The target is RecO, a bacterial DNA repair protein. Its binding site spans strands, helices and loops, and combines a hydrophobic surface with a patch rich in arginine.

Target sequence: MSQSERLQAIVLRRTDYGEADRILHLLTSAGRRNVIAKGVRREKSKLAGGIELFALCDVVVRRGRGELGILTSAQLQQFYRHILDSYERMQFGYEMLKLVNRASEQVDEPAWFSVAQQVLAQLNHVNVEQKLIETWFYLQYAGLLGDELNLRTDVAAHALSPDKTYMYDSTEKGLRPAEQGDLSADALKLLRLIQAKPLANVAQIGGITEVLSACWLVARQHAAV

The binder is a nanobody, which starts as: EVQLVESGGGLVQPGRSLTLSCAASGFTIRDDFSGWYRQAPGKQRELVAAILSDGTFYADSVKGRFTISRDNAKNSIYLQMNSLRPEDTALYYCARMEDPGDGDGMVWGQGTQVTVSS

A model of the two together, with the target as the first chain:
Amino acid sequence: MSQSERLQAIVLRRTDYGEADRILHLLTSAGRRNVIAKGVRREKSKLAGGIELFALCDVVVRRGRGELGILTSAQLQQFYRHILDSYERMQFGYEMLKLVNRASEQVDEPAWFSVAQQVLAQLNHVNVEQKLIETWFYLQYAGLLGDELNLRTDVAAHALSPDKTYMYDSTEKGLRPAEQGDLSADALKLLRLIQAKPLANVAQIGGITEVLSACWLVARQHAAV
Amino acid sequence: EVQLVESGGGLVQPGRSLTLSCAASGFTIRDDFSGWYRQAPGKQRELVAAILSDGTFYADSVKGRFTISRDNAKNSIYLQMNSLRPEDTALYYCARMEDPGDGDGMVWGQGTQVTVSS
Repeated sequence: MSQSERLQAIVLRRTDYGEADRILHLLTSAGRRNVIAKGVRREKSKLAGGIELFALCDVVVRRGRGELGILTSAQLQQFYRHILDSYERMQFGYEMLKLVNRASEQVDEPAWFSVAQQVLAQLNHVNVEQKLIETWFYLQYAGLLGDELNLRTDVAAHALSPDKTYMYDSTEKGLRPAEQGDLSADALKLLRLIQAKPLANVAQIGGITEVLSACWLVARQHAAV
Repeated sequence: EVQLVESGGGLVQPGRSLTLSCAASGFTIRDDFSGWYRQAPGKQRELVAAILSDGTFYADSVKGRFTISRDNAKNSIYLQMNSLRPEDTALYYCARMEDPGDGDGMVWGQGTQVTVSS
């Protein structure tokens, strides 16, 4: 009897296969799993109701031939349905899944599951500012790829000063002092909080309207997306 | 090539009903996400109704008045709109979510106009 694993999973990609099957790329609490879901496209499939984009799923995966496992059980644990309420949230959720799918193929780090789950959960809260979620994701994404943004020193290795303003230097991948730079002391404080904290804690930060767009732009430029 | 074509819009009086249809080609509508969105002038596109393998979902503003349904044999989805109000006036889009690896996310039709006015 083949070994089976019980895992929590987020679907990164689904591809139709044959007449009734799908191949699923799953991001799990124990790393990536690529599996075949047999018969899932048939009308009476018991597996179909357990697999959705923008969801946390409980799955059972059995070892198959080579790297392709077999999905034997799937049940929705959490469907993040409020992401569907907003076109913009859907677009970012979709972008996040694409980026994580590609990045986790290169670096199969368990932290990718935690990052994706946190993003989906907070996108599901309509009152959480989307640019804050995006900024957090871009900083985590860059860090997991080995390119964490340096928020302690500038490109010349001098400590960042609250008396200066900064701008992002895409060539040096760091912060450079600039007169009338778009990164103020308050923007730098926000970036440090976002980079260092779980997204649920970041989502509680208020009073950020004046600096958030600048933080977002730097994070996005640094993630090179 | 994947394509969605909406029909059934028009000008109606308040309190009347309309049925919107969305025919799909280039793929089969089954247990995947399918939905209706709308966009009124000057507003963002918002969810009206969605159908997935696990059930149906409705915006609060239309719950009890609108019904989404799916006919897999005709490869179509429908939106039955009852007790229409002027604030339901919008361009209505049929949507399906593509897999993240296959495209840009949502496949949209061109939209069908619904105008509720005396």

Residues are numbered sequentially along each chain, not by an antibody scheme. All structures and shifts in binding come from a model's predictions for each mutant, not from measurement.

At the outset, the binder's CDR3 loop lies against target Arg13, Arg14, Leu53 and Tyr94. CDR1 and CDR2 reach target Arg22, Glu52, Phe79 and Leu84, while framework residues cover target Tyr87 and Met90.

With glutamine in place of Arg30 in CDR1, predicted affinity stays about where it is. The arginine only grazes target Arg41, and the glutamine only grazes target Arg22 and Arg41, so there seems little to gain or lose in this pose. The parent sequence, meaning the best design so far, is unchanged.

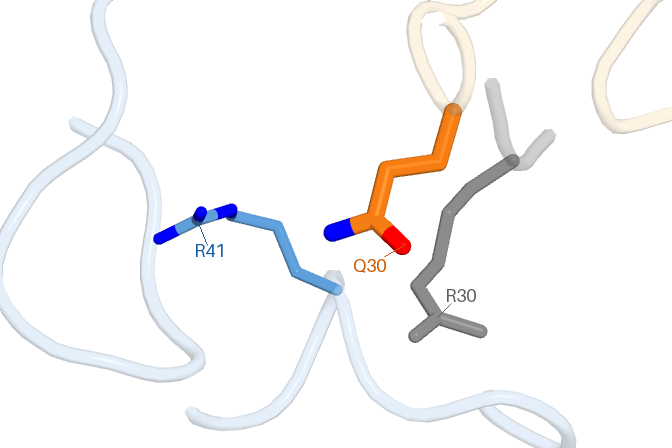
Glutamine (orange) in place of Arg30 (gray), with target Arg41 (blue). Only one of the repeated predictions is pictured each time, with dashes for its possible hydrogen bonds; only those that persist from model to model count as bonds in the text.

In this binder, alanine in place of Leu52 in CDR2 is expected to leave binding much the same. Leucine rests against target Glu52 and Phe79, whereas alanine reaches only Phe79. Nearby, binder Asp54 takes up contact with that ring as binder Phe57 leaves it, which suggests the surroundings can adjust to a smaller side chain. The change is not kept.

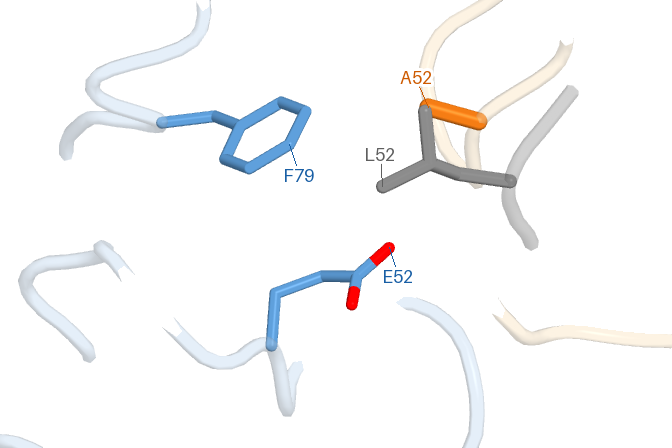
Alanine in place of Leu52, with target Glu52 and Phe79.

The mutant bearing lysine in place of Asp99 in CDR3 is predicted to bind worse than the parent sequence. Aspartate lies against target Arg13 and Arg14, forms a salt bridge and a hydrogen bond with Arg14, and bonds through its backbone to target Tyr94. Lysine keeps only glancing contacts. A positive charge probably suits this arginine patch poorly, and Asp99 stays.

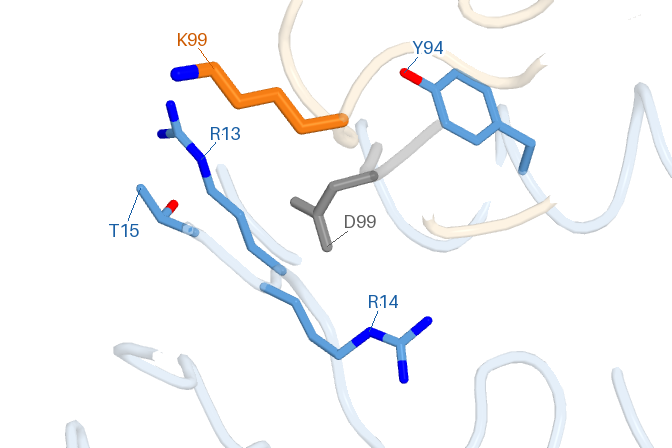
Lysine in place of Asp99, with target Arg13, Arg14, Thr15 and Tyr94.

Threonine in place of Gly101 in CDR3 gives a predicted loss of affinity. Threonine settles against target Arg13, which glycine hardly reaches, but binder Asp99 loses its packing and salt bridge with target Arg14. The branched side chain may shift the loop at its neighbour's expense. The mutant is set aside.

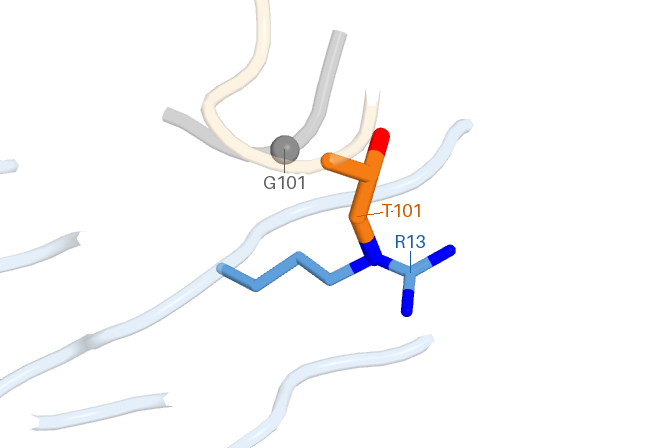
Threonine in place of Gly101, with target Arg13.

With leucine in place of Phe33 in CDR1, predicted affinity rises sharply. Phenylalanine contacts target Leu84, while leucine contacts both Leu84 and Phe79. Binder Arg30 now hydrogen-bonds to the backbone of target Arg41 and leans on target Glu43, and the backbone of binder Asp31 bonds to target Arg22. Some contacts go, including the salt bridge from binder Asp99 to target Arg14. The smaller hydrophobic side chain plausibly lets CDR1 seat better. This mutant becomes the parent sequence.

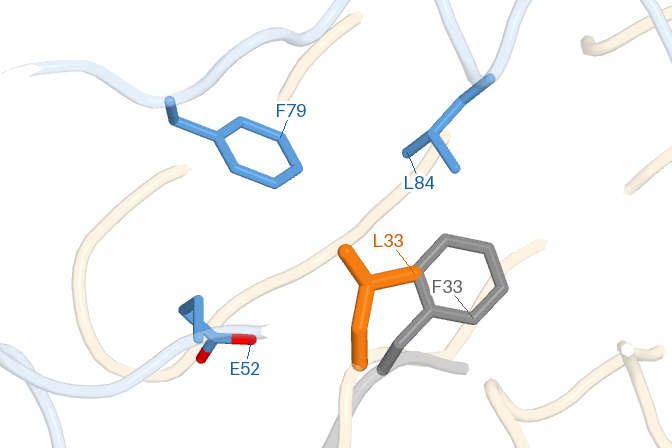
Leucine in place of Phe33, with target Glu52, Phe79 and Leu84.

The next mutant has asparagine in place of Asp31, alanine in place of Leu52, histidine in place of Met97 and alanine in place of Gly101. Together they boost predicted binding. In CDR3, methionine lies against target Leu53, Phe54 and Tyr94. Histidine instead contacts target Met90 and Tyr94, hydrogen-bonds to that tyrosine, and bonds through its backbone to target Arg14. A ring that can both pack and hydrogen-bond may suit this spot.

Binder Asn31 trades a salt bridge with target Arg41 and a bond to target Arg22 for contact with target Ala48. Binder Ala52 again gives up target Glu52, and Ala101 rests on target Arg13. No single change can be credited, and all four enter the parent sequence.

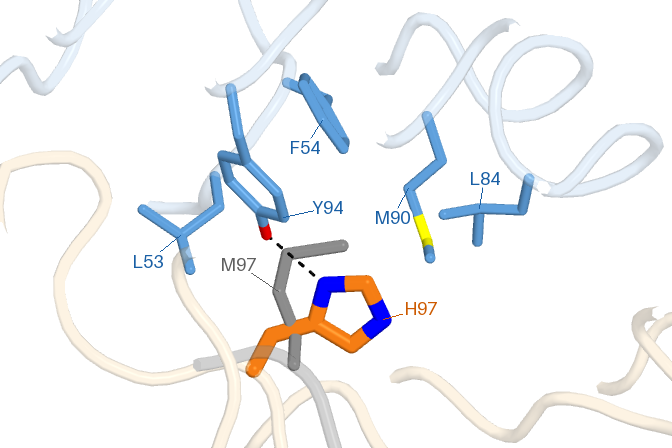
Histidine in place of Met97, with target Leu53, Phe54, Leu84, Met90 and Tyr94.

The binder bearing lysine in place of Arg30 is expected to hold the target less well than the parent sequence. Both side chains are positive and both lie against target Glu43, so the local contacts do not explain the drop. Over in CDR3, binder Glu98 loses a backbone hydrogen bond to target Arg14. Arg30 is retained.

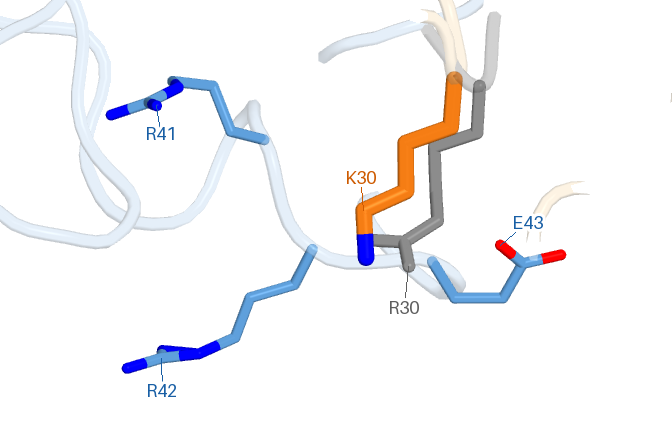
Lysine in place of Arg30, with target Arg41, Arg42 and Glu43.

Combining tryptophan in place of Ala50, leucine in place of Asp54, tryptophan in place of His97 and glutamine in place of Pro100 gives a large predicted loss of affinity. In CDR2, both new residues add packing around target Phe79. In CDR3, however, Trp97 lacks histidine's hydrogen bond to target Tyr94. Proline nestles among target Leu12, Leu53, Tyr94 and Leu97, whereas glutamine merely brushes target Arg13. Vacating that hydrophobic patch is a plausible cost, though the changes are not separated here. None is kept.

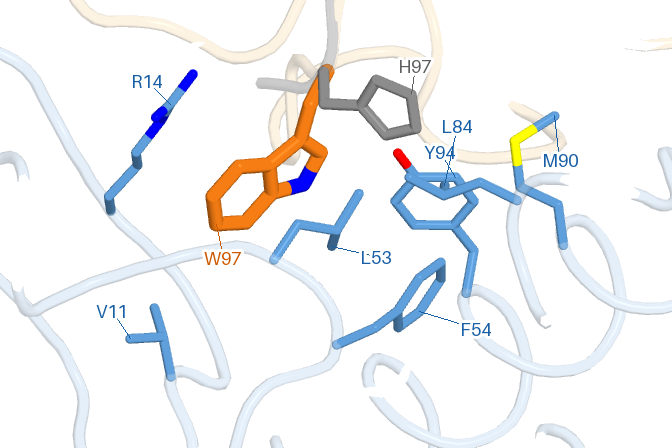
Tryptophan in place of His97, with target Val11, Arg14, Leu53, Phe54, Leu84, Met90 and Tyr94.

With aspartate in place of Thr28, isoleucine in place of Leu33, glycine in place of Pro100 and arginine in place of Ala101, predicted affinity falls steeply. Binder Asp28 scarcely reaches the target, and Ile33 preserves leucine's contacts while adding target Glu52. The likelier trouble is in CDR3, where glycine loses proline's hydrophobic packing and the new arginine brings a positive charge close to target Arg13. The parent sequence stands.

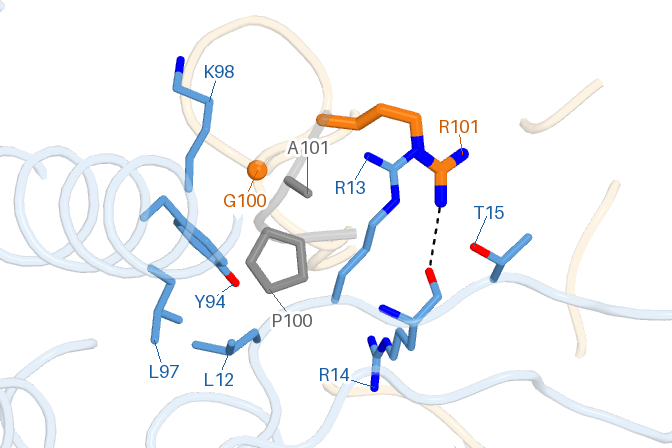
Glycine in place of Pro100 and arginine in place of Ala101, with target residues including Leu12, Arg13, Tyr94 and Leu97.

In this binder, glutamate in place of Pro100 reduces predicted binding. Contact with target Leu12, Leu53, Tyr94 and Leu97 gives way to a faint touch on target Arg13, and binder Asp99 loses its salt bridge to that arginine. This mutant isolates the position and suggests that proline's compact nonpolar ring, and perhaps its rigidity, is worth more than another negative charge. Pro100 stays.

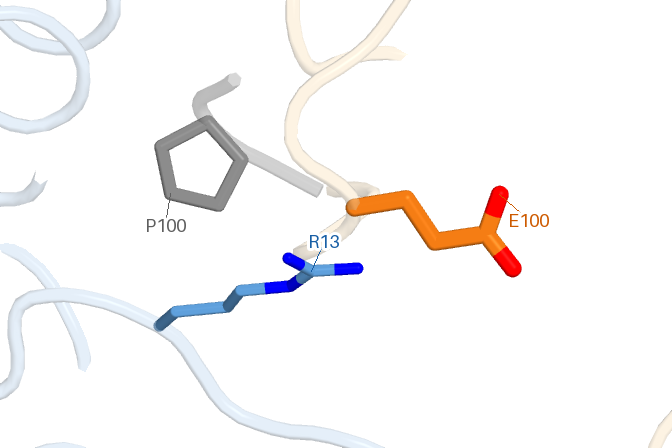
Glutamate in place of Pro100, with the old binder overlaid on the new pose and target Arg13 shown.

The mutant bearing methionine in place of Phe57, tyrosine in place of Glu98, glutamate in place of Asp99 and serine in place of Gly103 is predicted to bind far worse than the parent sequence. In CDR2, methionine gives up target Leu84. In CDR3, tyrosine and serine lose backbone hydrogen bonds to target Arg14 and Lys98, respectively. Glutamate keeps aspartate's charge but not its salt bridge with target Arg13, and binder Pro100 slips off target Leu12 and Leu53. The loop's fit seems disturbed, though no one change can be blamed. All are dropped.

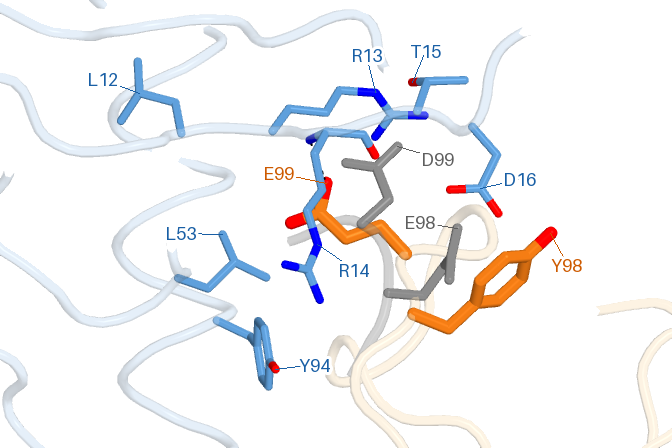
Glutamate in place of Asp99 and tyrosine in place of Glu98, with target residues including Arg13, Arg14, Asp16 and Leu53.

Glycine in place of Glu98 brings a predicted gain in affinity. Glutamate bonds through its backbone to target Arg14, but holds its negative charge near target Asp16. Glycine preserves the bond and removes the charge, so relief of repulsion is the likely benefit. Even a mostly positive patch can have an acidic corner. This mutant becomes the parent sequence.

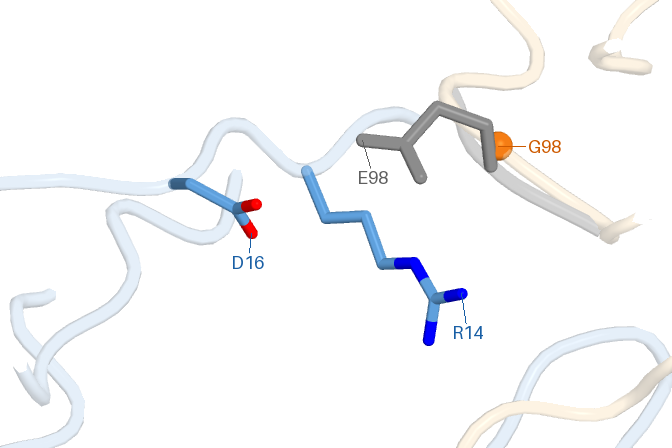
Glycine in place of Glu98, with target Arg14 and Asp16.

With tryptophan in place of Asp32, tyrosine in place of Leu33, glutamine in place of Phe57 and glutamine in place of Ala101, affinity is expected to drop greatly. Aspartate forms salt bridges with target Arg14 and Arg22, which tryptophan can only lie against. Tyrosine keeps leucine's partners. Binder Gln57 leaves target Phe79 and hydrogen-bonds to target Arg81 and Asp85, while binder Gln101 bonds to target Leu12 and Asn101. The new bonds apparently fail to offset the lost charge pairing or the added bulk, and the changes are discarded.

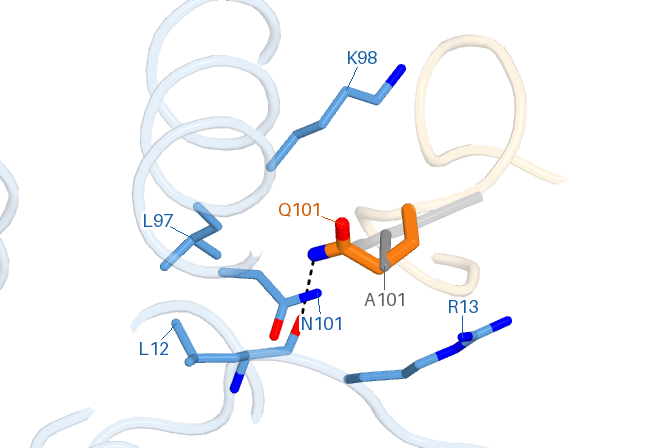
Glutamine in place of Ala101, with target Leu12, Arg13, Leu97, Lys98 and Asn101.

In this binder, tryptophan in place of Arg96 in CDR3 leaves predicted binding about the same. Arginine forms a salt bridge with target Asp16 but also sits near the like charges of target Arg14 and Arg22. Tryptophan only skims those arginines, so losing the attraction and the repulsion together may cancel out. The parent sequence keeps Arg96.

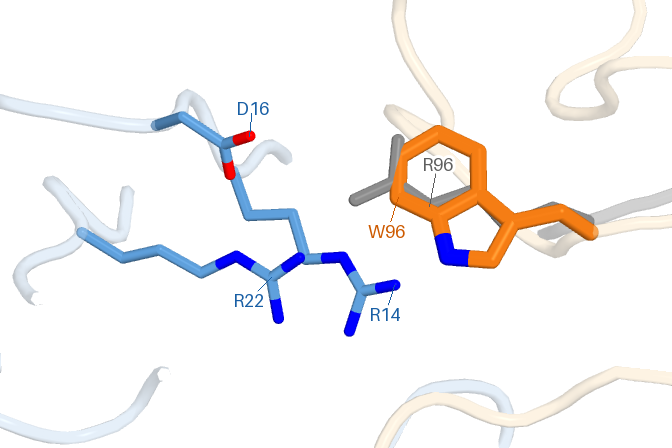
Tryptophan in place of Arg96, with target Arg14, Asp16 and Arg22.

The binder bearing tyrosine in place of Ala101 is modelled as binding less well than the parent sequence. Alanine contacts only target Arg13, while tyrosine also reaches target Lys98 and hydrogen-bonds to target Asn101. Yet binder Gly98 loses its backbone bond to target Arg14, and binder His97 leaves target Met90. As with threonine, a larger residue here seems to gain contacts while unsettling the rest of the loop. Ala101 stays.

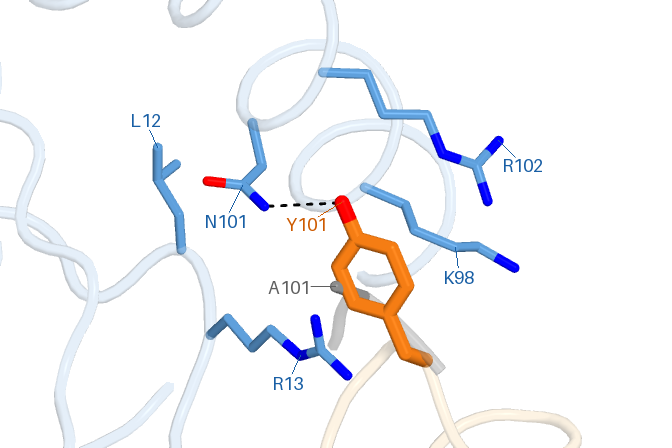
Tyrosine in place of Ala101, with target Leu12, Arg13, Lys98, Asn101 and Arg102.

The best design overall carries Asn31, Leu33, Ala52, His97, Gly98 and Ala101. It is predicted to bind far better than the starting nanobody, and its interface is modelled with confidence.

Final sequence: EVQLVESGGGLVQPGRSLTLSCAASGFTIRNDLSGWYRQAPGKQRELVAAIASDGTFYADSVKGRFTISRDNAKNSIYLQMNSLRPEDTALYYCARHGDPADGDGMVWGQGTQVTVSS

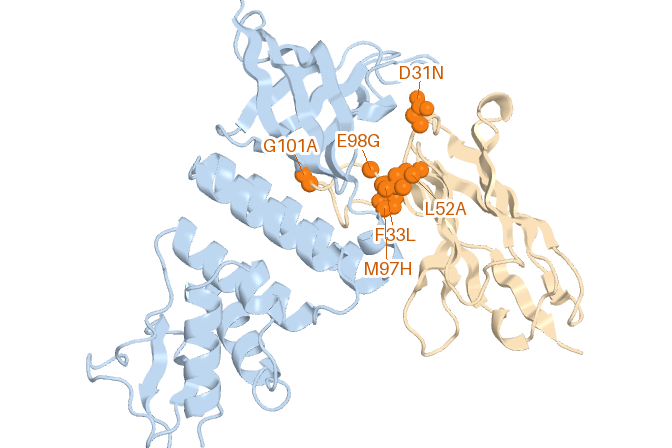
The final complex, with the target pale blue, the binder pale orange and the side chains that differ from the start as orange spheres.

The predictions favor a binder that meets RecO's hydrophobic surface with compact nonpolar side chains: leucine at position 33 against target Phe79 and Leu84, and proline at 100 among target Leu12, Leu53, Tyr94 and Leu97. They also favor aspartate at 99 beside target Arg13 and Arg14, and glycine at 98 near target Asp16. Binder Asp32, Phe57 and His97 supply salt bridges, aromatic packing and a hydrogen bond to target Tyr94, respectively, though they are varied only alongside other changes. Binder positions 52 and 96 appear more forgiving.

The predictions argue against lysine at binder positions 30 and 99, glutamate at 98 and 100, and side chains larger than alanine at 101. Above all, they favor keeping CDR3 seated along target Arg13 and Arg14 over adding contacts that disturb it.